# Fitting a minibinder to a PilZ domain protein

How do you cover a greasy patch when charged and polar groups lie all around it? Burying hydrocarbon pays, but stripping water from a charge costs unless a partner replaces it. Our target, a PilZ domain-containing protein from the TACK group, poses this problem to a 92-residue helical minibinder. All structures here are computed, so every effect on binding is a prediction rather than a measurement.

Target sequence: MTSNNDIDAAKNEIIIFNMGKGCVFDFPVEFYNRYLKGKIKLINPKILYRGEKISSLGRVRLFVDPEKASELKVWLAILLSENEKYFLTEIEMP

Starting binder: GFTIDEILKRLMEGDPDEIEKFFKTLKRIHEDLGPDDQEYPVEEIEELLEELKKSKDKKEQEEIKEELAFFLREYILELKKAMKEEIEKLNR

Co-folded model of the target and the binder:
């Protein structure tokens, strides 16, 4: 039993789609606005401007080149290591 | 889901070059955070990585990796504190 419903899962899950040419990072919009938007100099601004809001689900997607994806993963792992609200899920794409 | 300890455990099972790459990423994060007190164990980690690359004795390698994991964990925890402080400052 969980107090989380499908709305809470959508609000709390961070998804990384690993692809051969890079990664798609899929964030709840609240997470993106609080932790990423205009706050991380580590993330290359050119890569970030590809990330547009997915309006119907309240999500933001960033397509990130392989080298920068590795750096963002480390950033997220450090930030989320004690976080009880957000879940990080990695999915390998064919 | 990974804890810091799980991340480090998997890192230490891999190639020393991957350990060095992870450390260089931490240093880039550190640089992006701006000025701080510089109480981070950077020199210790660098020396241990050089020792690890030179070592040919498996027991010595494991001892070096245990020390590396200890110092990397401390570096990560301090960076996490600095990251949270910077985020809070920018959210005001």
């Amino acid at each position: 039993m969980t107090s989380n419903n499908d709305i809470d899962a959508a609000k709390n899950e961070i998804i990384i789609f690993n692809m051969g040419k890079g990664c798609v990072f899929d964030f709840p919009v609240e997470f993106y606005n609080r932790y990423l938007k205009g706050k991380i100099k580590l993330i290359n601004p050119k890569i970030l401007y590809r990330g547009e809001k997915i309006s119907s689900l309240g999500r933001v997607r960033l397509f990130v080149d392989p080298e920068k994806a590795s750096e963002l993963k480390v950033w997220l792992a450090i930030l989320l290591s004690e976080n009880e609200k957000y879940f990080l899920t990695e999915i390998e794409m064919p | 889901g990974f804890t810091i300890d799980e991340i480090l455990k998997r890192l230490m099972e891999g190639d020393p070059d991957e350990i060095e790459k992870f450390f260089k990423t931490l240093k880039r994060i550190h640089e992006d955070l701006g000025p701080d007190d510089q109480e981070y164990p950077v020199e210790e980690i660098e020396e241990l990585l050089e020792e690890l690359k030179k070592s040919k004795d498996k027991k010595e390698q494991e001892e070096i990796k245990e020390e590396l994991a200890f110092f990397l964990r401390e570096y990560i925890l301090e960076l996490k504190k600095a990251m949270k402080e910077e985020i809070e400052k920018l959210n005001r």

Binder helices 2 and 4 lie against target V74, W75, I78 and L79, with target K39, E71 and E82 nearby. Below, target residues are called so, and all others are the binder's. Each trial modifies the best design so far and is judged against it.

## D32E and K84N

D32 in helix 2 rests on target L42, while K84 in helix 4 grazes target E82. What should we expect from these swaps?

Binding is likely comparable, so we keep the starting design. E32 still rests on target L42, and N84 brushes target L79. Little seems to be gained or given up.

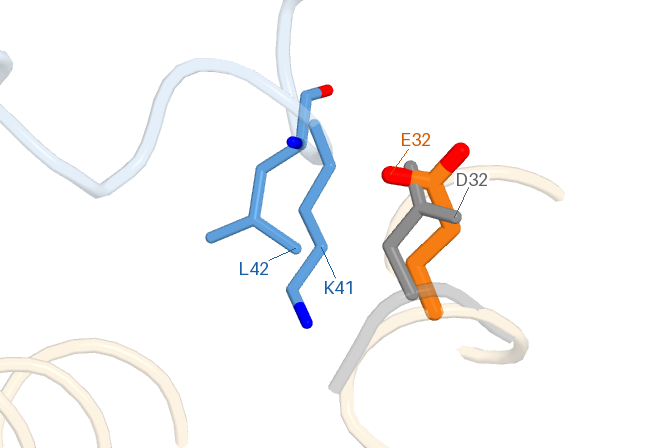
D32E beside target K41 and L42, with the old side chain gray, the new one orange and target residues blue. Dashes in these pictures mark polar contacts in a single prediction; the text counts only contacts that most of the models share.

## L26V, I29F, L77R and K80V

L26 skims target V74 and I78, I29 lies against target W75, and L77 has no lasting contact. K80 touches target I78, hydrogen-bonds to target S81 and forms a salt bridge with target E82. Is this a gain-of-binding variant?

No, it is predicted to lose binding, and no reliable bound arrangement emerges. Valine cannot make lysine's polar bonds, and phenylalanine may crowd position 29, but we cannot single out either.

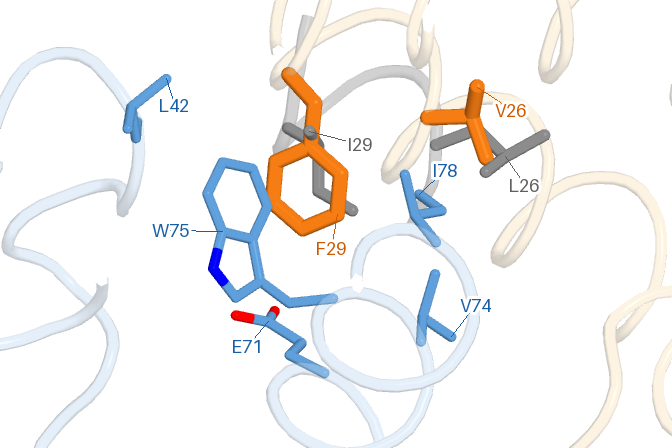
I29F and L26V with target L42, E71, V74, W75 and I78.

## I29H and I76V

I29 meets target W75, and I76 in helix 4 meets target I78. What do these swaps do to the interaction?

They are expected to loosen it. Both contacts survive, and H29 adds hydrogen bonds to target K39 and the backbone of target E71. Other contacts appear too, including a salt bridge from R73 to target E82. Perhaps they fail to repay the burial of a polar ring, though V76 may share the blame.

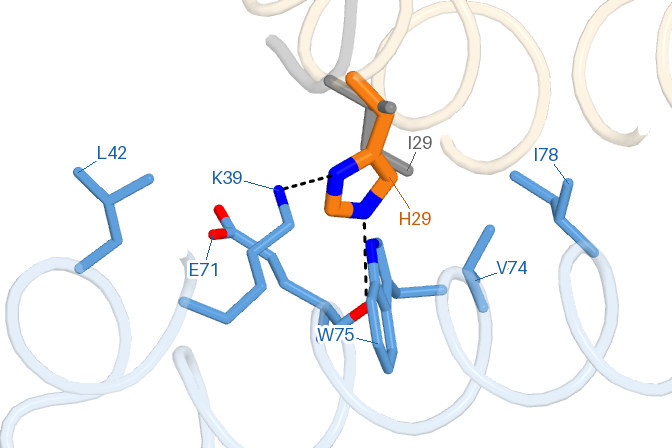
I29H with target K39, L42, E71, V74, W75 and I78.

## L26F and L77K

L26 only just reaches target V74 and I78, and L77 makes no regular contact. Would this variant bind better or worse?

Far worse, by prediction, with no dependable placement on the target. The ring may not fit, or losing leucine at 77 may disturb the binder's own packing.

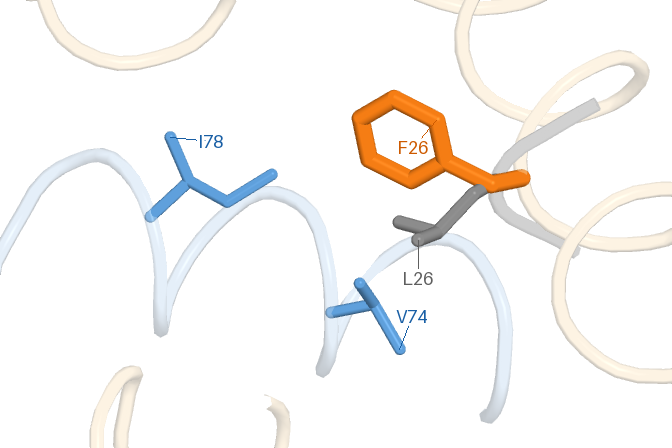
L26F near target V74 and I78.

## I29W

Here the isoleucine against target W75 changes alone. What is the likely outcome?

Binding is likely to be severely impaired, and the complex cannot be modelled with confidence. Tryptophan probably needs more room than is available. Both earlier variants with a ring here also fared worse, consistent with a space suited to a compact aliphatic group.

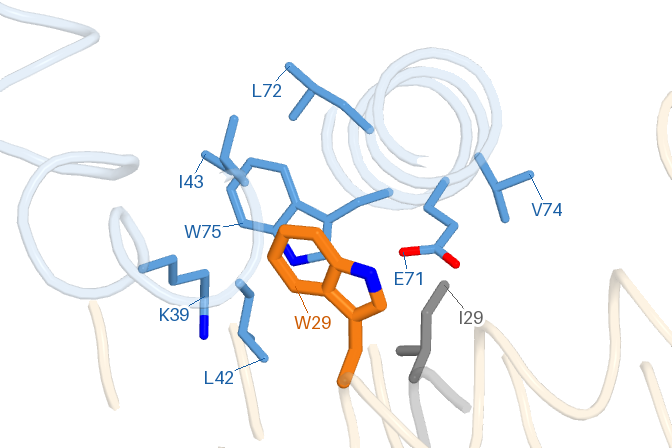
I29W amid target K39, L42, I43, E71, L72, V74 and W75.

## F22L, R28F, I29D and N91K

F22 covers target V74, R28 pairs with target E71, and I29 touches target W75. N91 hydrogen-bonds to target K39 and the backbone of target R34. Should we count this set as a gain?

No, a large loss is predicted, without a credible bound structure. The swaps remove a salt bridge, put an acid at a greasy contact and bring lysine toward positive residues. Any could contribute.

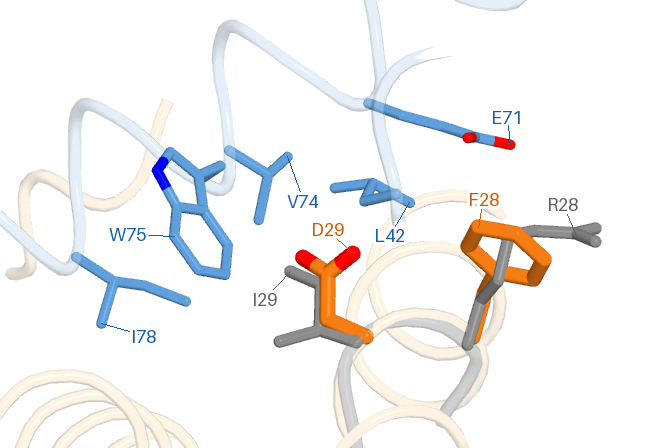
I29D and R28F, overlaid on the earlier design's pose, with target L42, E71, V74, W75 and I78.

## I76V and I87E

I76 sits on target I78, and I87, farther along helix 4, on target Y35 and L79. What happens to the interaction?

Nothing notable; it is expected to hold, and neither swap is kept. V76 still reaches target I78. E87 leaves target L79 but retains target Y35 and forms a salt bridge with target R34, plausibly trading greasy contact for charge pairing.

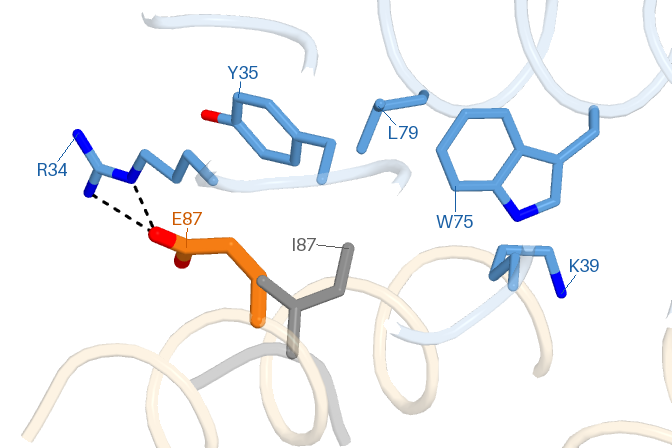
I87E with target R34, Y35, K39, W75 and L79.

## L26Y, D32Y, I76V and N91Q

L26 grazes target V74 and I78, D32 touches target L42, I76 touches target I78, and N91 bonds to target R34 and K39. Does this variant bind better or worse?

Much worse is the prediction, and its position on the target is uncertain. Since I76V was tolerated in the previous trial, suspicion falls on the bulky tyrosines or the longer amide at 91.

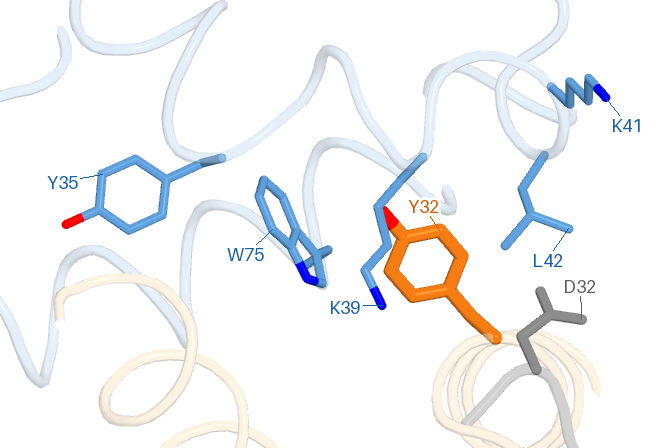
D32Y with target Y35, K39, K41, L42 and W75.

## L90T

L90, near the end of helix 4, brushes target K39. What outcome do we expect from threonine?

Probably comparable binding, so leucine stays. T90 sits more fully against target K39, suggesting that this edge position does not need a large greasy side chain.

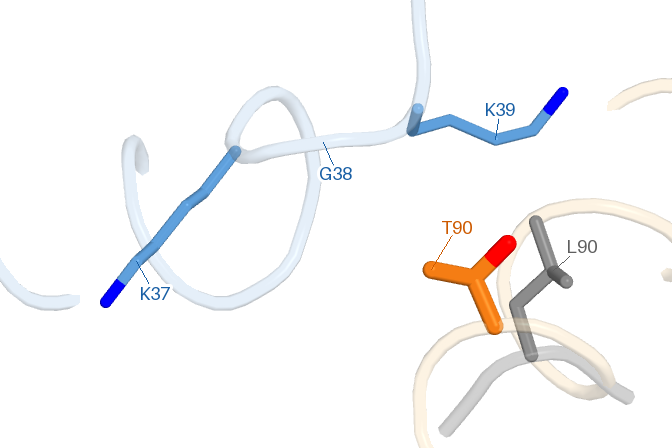
L90T near target K37, G38 and K39.

## I76F

I76 nestles against target I78. Does phenylalanine make a gain-of-binding variant?

No, predicted binding falls sharply, and no convincing complex forms in the model. Valine could keep this contact, so the ring's bulk is the likely trouble.

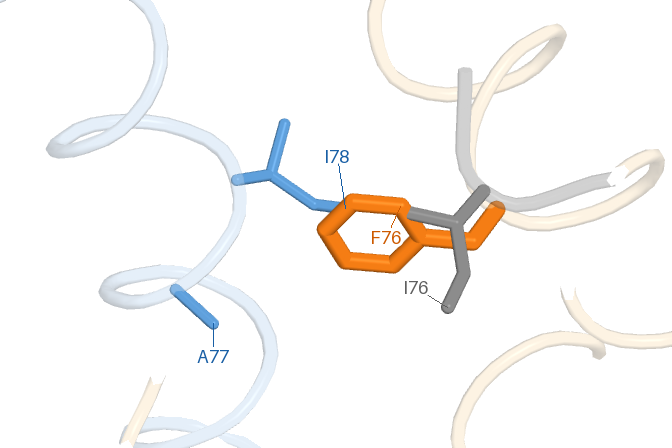
I76F beside target A77 and I78.

## D32S

D32 leans its acidic side chain on target L42. What does serine do to the interaction?

It is predicted to tighten it, and D32S is carried forward. S32 keeps the contact and hydrogen-bonds to the backbone of target L42, while F2 settles onto target A77, L80 and S81. A small neutral hydroxyl probably suits this spot better than either acid tried.

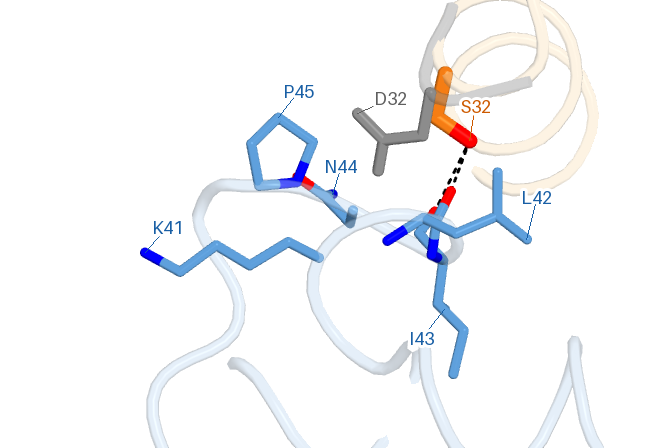
D32S with target K41, L42, I43, N44 and P45.

## T25A and L90A

T25 touches target E71 and V74, and L90 now rests on target K39. Would the alanines bind better or worse?

Neither; predicted binding is about the same, and we keep the previous design. A25 retains only target V74, A90 still meets target K39, and F2 loses its recent packing. The lost contacts apparently matter little.

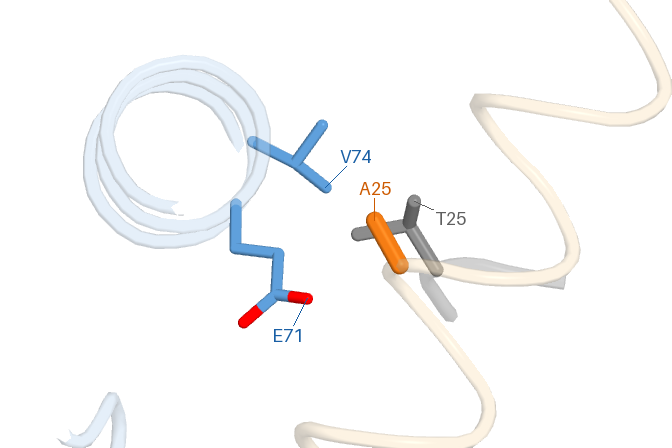
T25A beside target E71 and V74.

## R28E, I76M, E86M and N91H

R28 forms a salt bridge with target E71, I76 touches target I78, E86 touches target L42, and N91 bonds to target R34 and K39. What is the expected result?

Binding is likely impaired. M76 keeps its contact, but E28 faces a like charge in target E71, M86 only skims target K39 and W75, and H91 touches target R34 without the hydrogen bonds. Repulsion and lost bonds are both plausible causes.

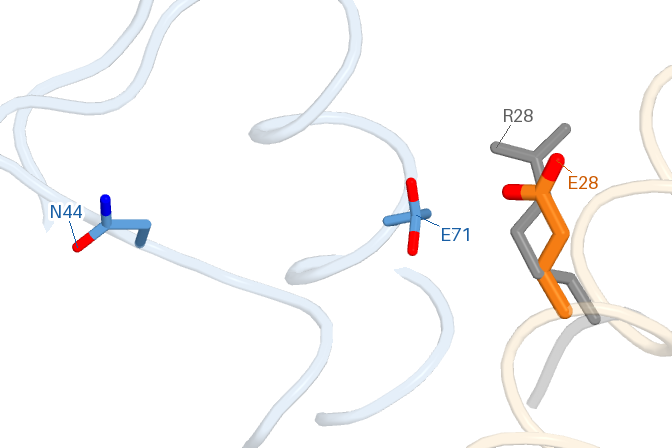
R28E with target N44 and E71.

## I87V

In the best design so far, I87 fits among target Y35, K39, W75 and L79. Is trimming a carbon a gain?

No, the predicted loss is large. V87 keeps only target Y35, and distant F2 and T3 lose contacts with target S81 and E82. Valine seems too short, whereas the longer glutamate could compensate by reaching target R34.

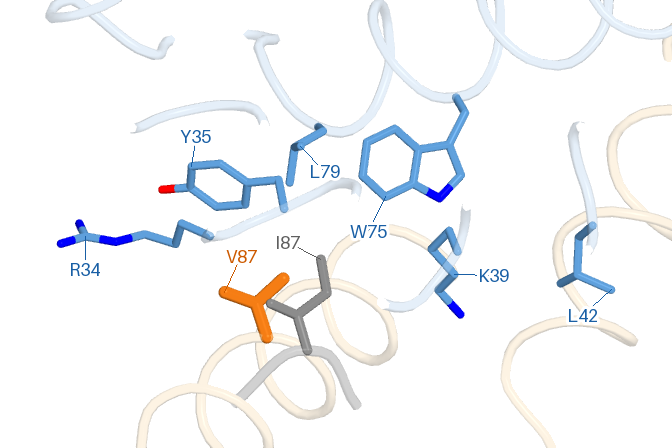
I87V with target R34, Y35, K39, L42, W75 and L79.

## I76P

I76 meets target I78 from within helix 4. What does proline do to the interaction?

It is expected to loosen it greatly, leaving no trustworthy bound model. Proline lacks the backbone NH that a helix uses and may distort this stretch of the binding face.

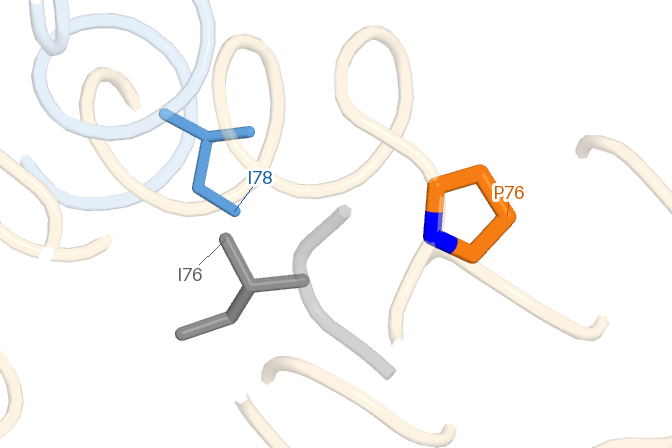
I76P, overlaid on the earlier design's pose, beside target I78.

## P35V, L68A, A69R and F70P

P35 lies in a loop and the others in helix 4, and none has a lasting target contact. Would this variant bind better or worse?

Better, by prediction, and all four swaps are carried forward. The new residues make no lasting contact either, and F2 slips off target A77 and S81. The contacts do not explain this gain; a change in the binder's own shape is one possibility.

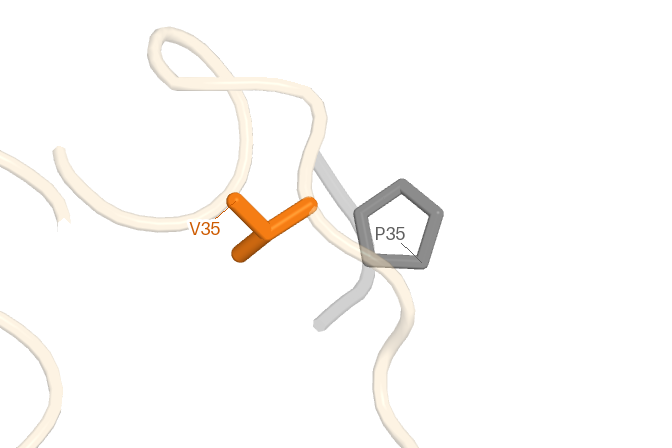
P35V, with no target residue close enough to be drawn.

## T3Y and K80Y

T3 in the N-terminal loop touches target E82. K80 lies on target I78 and hydrogen-bonds to target S81, including its backbone. What should we expect from the tyrosines?

Binding is likely to be much impaired. Y3 merely grazes target L80, and Y80 lies on target I78, L79 and E82 without lysine's bonds. F2 also loses a backbone hydrogen bond to target E82. The added packing seems a poor substitute, though either swap could be responsible.

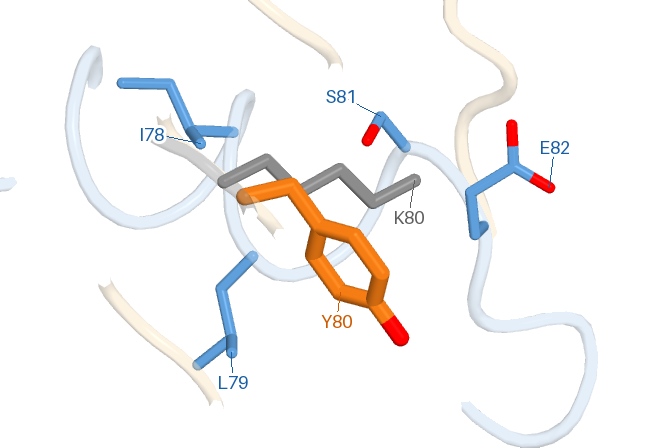
K80Y with target I78, L79, S81 and E82.

## F22L

F22 in helix 2 covers target V74. Is leucine, on its own, a gain?

No, predicted binding drops steeply. L22 still touches target V74, while F2 loses its backbone bond to target E82. The ring may fill space or brace the binder in a way that leucine cannot.

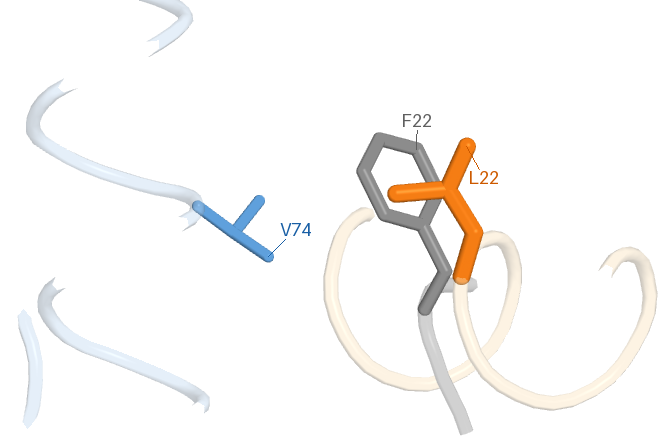
F22L beside target V74.

## G1S and T3S

G1 has no regular contact, and T3 rests on target E82. What do the serines do to the interaction?

They are predicted to tighten it, and both are kept. S1 hydrogen-bonds to the backbones of target L80 and N83, while S3 stays on target E82. The new bonds may secure the N-terminus, although neither swap is tested alone.

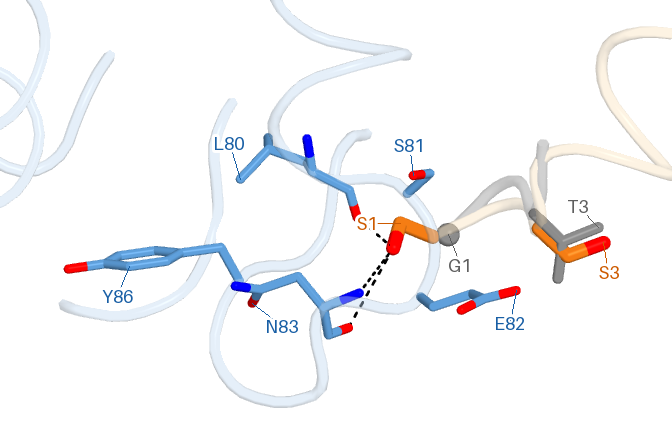
G1S and T3S with target L80, S81, E82, N83 and Y86.

## What this target wants

The best design overall carries G1S, T3S, D32S, P35V, L68A, A69R and F70P. It is predicted to bind far better than the start, with a confidently modelled interface.

Final binder: SFSIDEILKRLMEGDPDEIEKFFKTLKRIHESLGVDDQEYPVEEIEELLEELKKSKDKKEQEEIKEEARPFLREYILELKKAMKEEIEKLNR

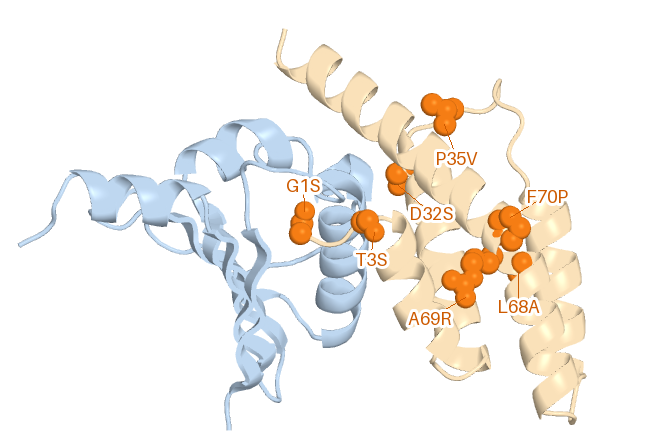
The whole final complex, with the target pale blue, the binder pale orange and side chains that differ from the start as orange spheres.

The predictions favor a closely fitted greasy center: aromatic F22 on target V74, compact aliphatic I29 on target W75 and I76 on target I78, and I87 long enough to reach target Y35, W75 and L79. M83 also lies in this center but is untested.

Around it, they favor small hydroxyl side chains at 32 and at the N-terminus, next to the target's backbone. They also support keeping R28 opposite target E71, K80 at target S81 and N91 at target R34 and K39, although these change only alongside other swaps. Positions 25 and 90 appear forgiving.

They argue against large rings at 29 and 76, proline at 76, leucine at 22 and valine at 87, and less certainly against rings at 26 or an acid facing target E71. Throughout, fit and suitable partners seem to matter more than simply adding contacts.